Student: An arginine on a helix of the target, acyl carrier protein phosphodiesterase, faces both an opposite and a like charge on this nanobody. Numbering is sequential along each chain.

Target: MNYLAHIHLAHITDTSMLGNFFGDFVKGSDLSHLNDEHQLGIQLHRRIDSYTDSHAQVKALRALFPKSIRRMSGIVIDIYFDHLLCANWAQFTDRELDKLLGHFYAEVEQYPHSISERFQQVREGLLTHRWLSDYQYAESCERSFLQIERRLGHRVLFANEAIEFIQHNEQELQSSFLAFYPELIEFSHAKVEELVHKQSRI

Starting nanobody: EVQLVESGGGLVQAGGSLRLSCAASGFDVDEFAMGWYRQAPGKQRVVVASIFADVPFNYPDSVKGRFTISRDNAKNTVYLQMNSLKPEDTAVYYCAKLNGLGGSPTHWGQGTQVTVSS

Here is the predicted structure of the unmutated complex.
Amino acid sequence: MNYLAHIHLAHITDTSMLGNFFGDFVKGSDLSHLNDEHQLGIQLHRRIDSYTDSHAQVKALRALFPKSIRRMSGIVIDIYFDHLLCANWAQFTDRELDKLLGHFYAEVEQYPHSISERFQQVREGLLTHRWLSDYQYAESCERSFLQIERRLGHRVLFANEAIEFIQHNEQELQSSFLAFYPELIEFSHAKVEELVHKQSRI
Amino acid sequence: EVQLVESGGGLVQAGGSLRLSCAASGFDVDEFAMGWYRQAPGKQRVVVASIFADVPFNYPDSVKGRFTISRDNAKNTVYLQMNSLKPEDTAVYYCAKLNGLGGSPTHWGQGTQVTVSS
């Protein structure tokens, strides 16, 4: 899943939004430099991603991609699902998007430590431009794809074909998201109970 | 079912070379980021190289220029070429399947021991 989905899943499971966000930046098994809430958030983030990658709905969508961009299918789906989450926001929470994100931005702003060089770059852009709400607009996905192309040194060009795929498969993407995301929510609740139990064993 | 099987570890003299292999099944290595990690005795598991779409990244300074990650899509296998080995490179080396562009590890191999003697 992408940034917004992890923030939303943190909120509905009463886990750290900042801790879940850290899951994209903290790379090793050593979480001892982080507090218990952040450790739990990272662990949940990792389990959400593993569940998503193996889910039948997600695998079926990946198989629909043209061979030329199929290597990017997981990244494209994750980003577009953030858009679909925004488009269906009221179905999955009572909390307003802008209020939730306002709390998240405040947590990111108040956090005094560097996690990594990439975290600092994303944090700076995130606090300056507050772009997470831009996923309400399908056009924001193109900007994300172009940023990823630059991050890969333009060695993988996929953005135009990904936009064409999305345009031709909107109904299938939406149907798969609406079938998948409720199951991901149930998985996330069950996983938090398991992780909290393990964390409190001592 | 995702499986990762490391091989190619062993005992080598300082200054020597080893090539580790990670045979993957249940997914295509071309569709995911892959990583090599190592765990020295009593230490945490740390990244030594990652790769996505033939773009290598996440080399720590301690291995940069000595270690090279690569892949062979036809064999569904990821490699770690380790040159100019030092005693401090002694560890269990793990292959990992990652999410996205070198995100969090989602699956691990069983590991292969590398021991560098002086």

Tutor: None of these binders has been made or assayed, so structures and outcomes alike are predictions. Each step edits the incumbent, the best design so far, and is compared with it.

Student: The first step puts tyrosine in place of Phe52, tyrosine in place of Pro56 and isoleucine in place of Leu101. In CDR2, Phe52 rests on target Met72, Ile75 and Leu152, and Pro56 grazes Arg155. In CDR3, Leu101 meets target Ile75, Ile148, Arg151 and Leu152.

Tutor: Predicted affinity decreases sharply, and no reliable pose emerges. This largely hydrophobic patch may be particular about shape, but no single edit can be blamed.

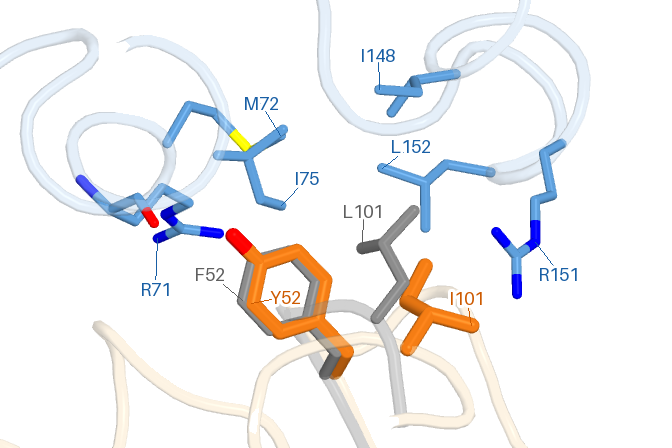
Isoleucine at 101 and tyrosine at 52 (orange, old side chains gray), laid onto the earlier pose near target Met72, Ile75 and Leu152 (blue). The close-ups each come from a single predicted structure, whose polar contacts are dashed; some don't hold up in repeat predictions, and the text doesn't count them.

Student: What about glycine in place of Asp30, valine in place of Phe32 and valine in place of Gly100? In CDR1, Asp30 forms a salt bridge with target Arg71, and Phe32 lies against Asp53 and Arg62. Gly100 brushes target Ile75.

Tutor: A large decrease in predicted affinity follows, with no dependable placement. Losing a charge pair and an aromatic surface together could explain it.

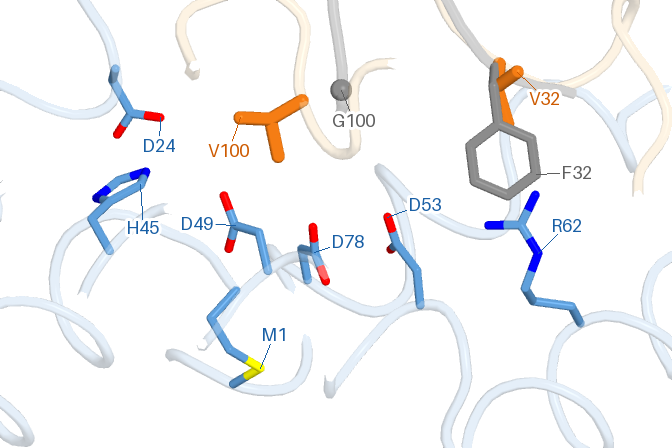
Valines at 32 and 100, laid onto the earlier pose near target Asp53 and Arg62.

Student: And tryptophan in place of Val55, which touches target Leu152 and Arg155?

Tutor: Predicted affinity decreases. The pose is uncertain, though the indole may simply be too bulky here.

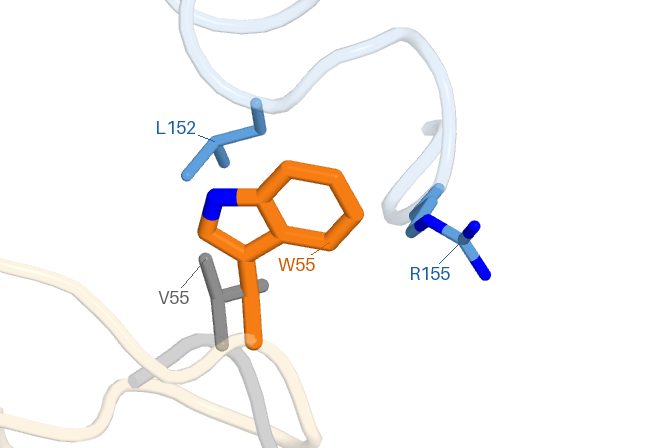
Tryptophan at 55, with target Leu152 and Arg155.

Student: Next come tyrosine in place of Phe32, arginine in place of Asn99 and arginine in place of Leu101. Asn99 hydrogen-bonds to target Asp49; the others sit as before.

Tutor: Predicted affinity decreases steeply, leaving no trustworthy pose. Burying a charge beside target Ile75 is one plausible cost.

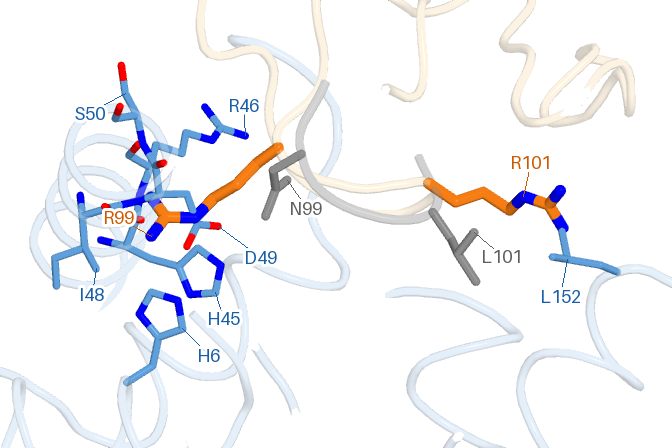
Arginines at 99 and 101, laid onto the earlier pose near target Asp49 and Leu152.

Student: What does valine in place of Phe52 do alone, where the ring meets target Met72, Ile75 and Leu152?

Tutor: It greatly decreases predicted affinity. The new contacts are unresolved, but valine is probably too short to cover that patch.

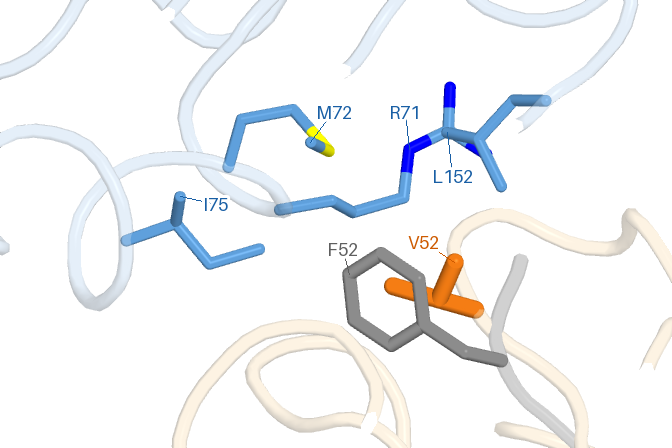
Valine at 52, with target Met72, Ile75 and Leu152.

Student: How about glutamate in place of Gly103, which only skims target Lys27?

Tutor: Predicted affinity increases greatly, making this the incumbent. Glu103 lies against target Asp24 and Arg118 and forms a salt bridge with Arg151, while binder Pro105 gains contact with target Arg46. The charge pair probably helps outweigh losses, including Gly102's backbone hydrogen bond to target Lys27.

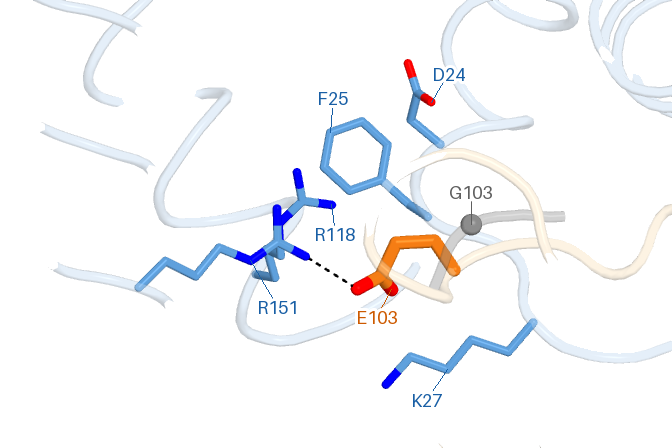
Glutamate at 103, with target Asp24, Lys27, Arg118 and Arg151.

Student: Then alanine in place of Pro105, now resting on target Arg46?

Tutor: Predicted affinity is essentially unchanged, so proline stays. Alanine makes no lasting contact, while binder Thr106 regains target Ser50. The proline contact seems dispensable.

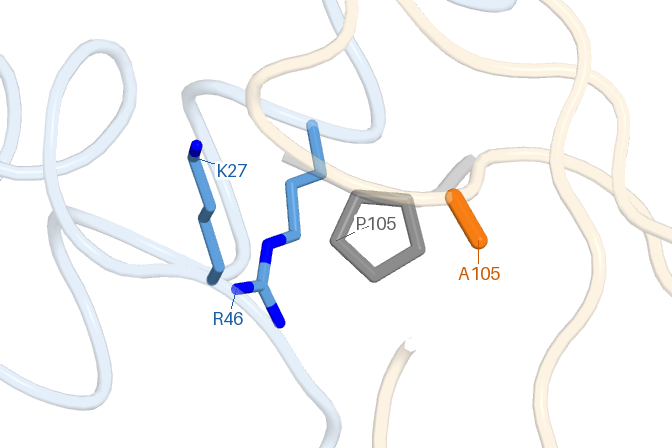
Alanine at 105, with target Lys27 and Arg46.

Student: And aspartate in place of Glu31, the salt-bridge partner of target Arg62?

Tutor: There is a large decrease in predicted affinity. Asp31 merely grazes target Arg70 and Arg71, and binder Val55 loses target Leu152. The charge is the same, but a chain one carbon shorter apparently cannot hold the bridge.

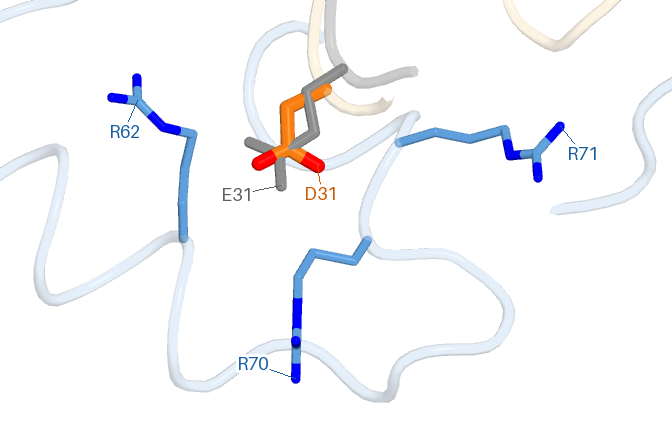
Aspartate at 31, with target Arg62, Arg70 and Arg71.

Student: What of glycine in place of Pro56, which hardly reaches target Arg155?

Tutor: Predicted affinity decreases. Glycine has no stable contact, and the losses include binder Asp54's backbone hydrogen bond to target Arg155 and Val55's packing against Leu152. Proline restricts the backbone, so it may hold its neighbours in position.

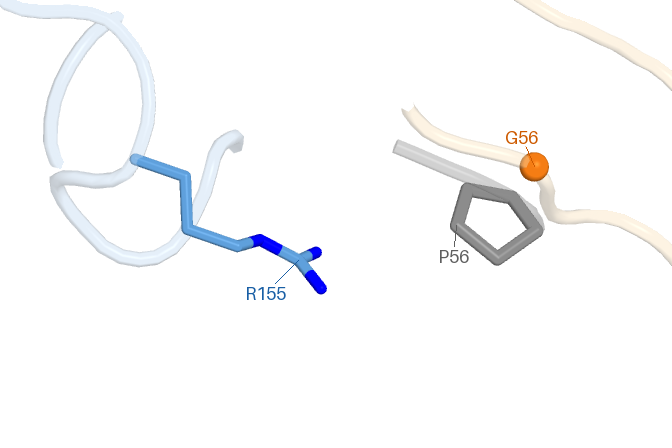
Glycine at 56, with target Arg155.

Student: Next door, what about leucine in place of Phe57, which has no persistent target contact?

Tutor: Predicted affinity increases, and the edit is kept. Leu57 brushes target Leu152, against which Leu101 now packs. Binder Ser104 and Thr106 engage target Asp49, though Asn99 and framework Gln44 lose hydrogen bonds. The benefit may be indirect, since leucine's own contact explains little.

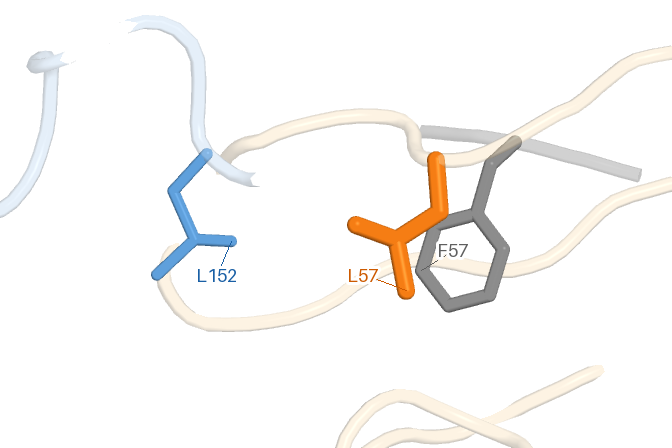
Leucine at 57, with target Leu152.

Student: Now take leucine in place of Glu31, tyrosine in place of Phe32 and valine in place of Ala53. Glu31 pairs with target Arg62, Phe32 touches Asp53 and Arg62, and Ala53 touches target Arg71.

Tutor: Together they decrease predicted affinity. Leu31 lies against target Arg62, Arg70 and Arg71, its backbone and Tyr32 hydrogen-bond to Arg62, and Val53 adds target Val156. These contacts may not repay the lost salt bridge.

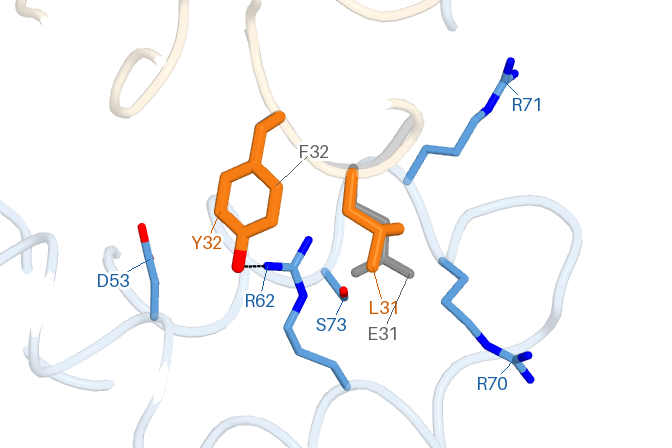
Leucine at 31 and tyrosine at 32, with target Asp53, Arg62 and Arg70.

Student: What follows from isoleucine in place of Val55, serine in place of Asn99 and serine in place of Gly102? Val55 meets target Leu152 and Arg155, Asn99 touches Asp49, and Gly102 skims Lys27.

Tutor: Predicted affinity increases, and all three enter the incumbent. Ile55 keeps valine's partners, and Ser99 adds a hydrogen bond to target Asp53. Ser102 touches target Asp24 and hydrogen-bonds to Asp49 and, through its backbone, Lys27. Binder Lys97 loses its salt bridge to target Asp53. Small hydroxyl groups plausibly suit these carboxylates, but the credit cannot be divided.

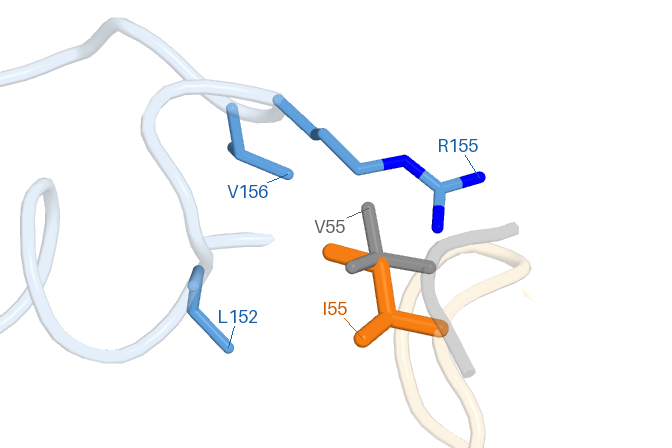
Isoleucine at 55, with target Leu152, Arg155 and Val156.

Student: Consider tyrosine in place of Ala53, glycine in place of Ser99 and phenylalanine in place of Leu101. Ala53 contacts target Arg71, Ser99 meets Asp49 and Asp53, and Leu101 meets Ile75 and Arg151.

Tutor: Predicted affinity decreases sharply, without a credible pose. The rings may crowd the interface, and glycine gives up a hydroxyl.

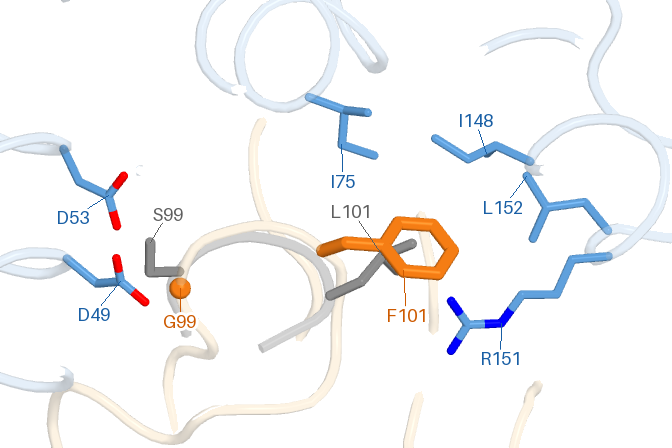
Phenylalanine at 101 and glycine at 99, with target Asp49, Asp53 and Ile75.

Student: And glutamine in place of Phe52, glycine in place of Ala53 and aspartate in place of Gly100? Phe52 covers the hydrophobic patch, Ala53 touches target Arg71, and Gly100 grazes Ile75.

Tutor: The decrease in predicted affinity is large, and the placement is unclear. Polar groups probably pay to shed water beside this nonpolar surface.

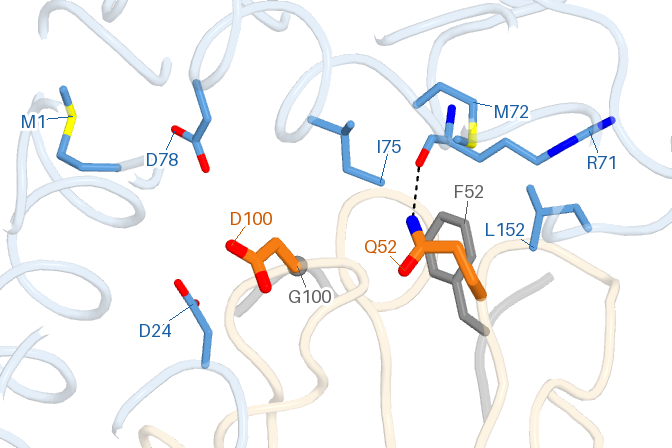
Glutamine at 52 and aspartate at 100, with target Met72, Ile75 and Asp78.

Student: What about just asparagine in place of Leu101, which leans on target Ile75 and Arg151?

Tutor: Predicted affinity decreases greatly. Asn101 hydrogen-bonds to target Asn2 instead, while binder Ser102 and framework Arg45 lose their hydrogen bonds to the target. Asparagine is close to leucine in size, so hydrophobic character seems to matter.

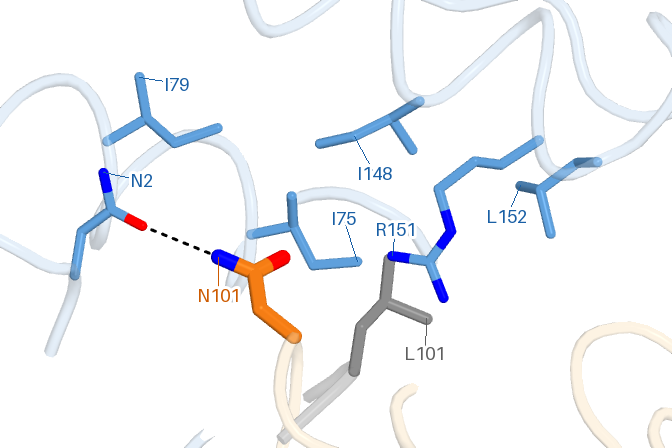
Asparagine at 101, with target Asn2, Ile75 and Arg151.

Student: How about arginine in place of Ser99, histidine in place of Leu101 and arginine in place of Ser102? The serines bond to target Asp53, Asp49 and Lys27, and leucine sits as before.

Tutor: Predicted affinity decreases steeply, with no convincing pose. Arginines could complement the aspartates in charge but may not fit, and losing leucine could suffice by itself.

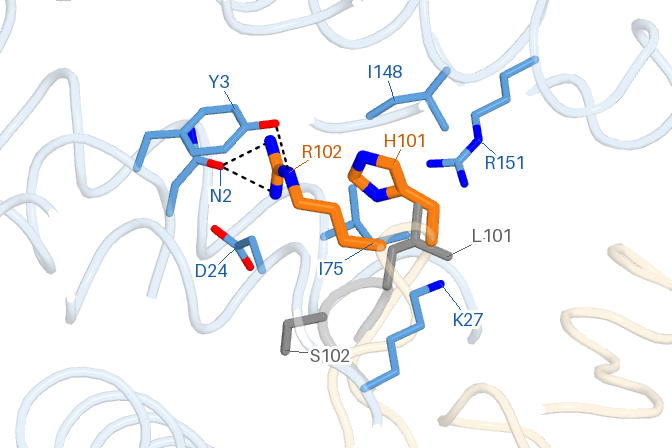
Arginine at 102 and histidine at 101, with target Asp24, Lys27 and Ile75.

Student: Which design ranks highest overall?

Tutor: The incumbent carrying Ile55, Leu57, Ser99, Ser102 and Glu103. Its predicted affinity is far above the start's, and its interface is modelled with moderate confidence.

Final nanobody: EVQLVESGGGLVQAGGSLRLSCAASGFDVDEFAMGWYRQAPGKQRVVVASIFADIPLNYPDSVKGRFTISRDNAKNTVYLQMNSLKPEDTAVYYCAKLSGLSESPTHWGQGTQVTVSS

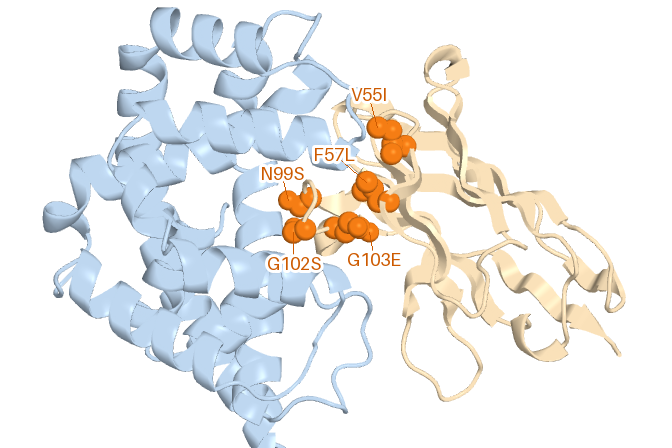
The final complex, with the target pale blue, the binder pale orange and side chains differing from the start as orange spheres.

Student: So what does this target want from a binder?

Tutor: The predictions favor hydrophobic anchors around target Ile75: phenylalanine at binder position 52 and leucine at 101, each supported by a single edit. They also favor glutamate at 103, which pairs with target Arg151 at first and Lys27 in the final model, along with proline at 56 and leucine at 57. Glutamate outranks aspartate at 31, although in the final model it rests on target Arg70 with no salt bridge.

Evidence from combined edits is less certain, but supports serines at 99 and 102 beside the target's aspartates, isoleucine at 55, and keeping binder Asp30 and Phe32. The predictions argue against shrinking 52, making 101 polar, putting tryptophan at 55 or loosening the backbone at 56.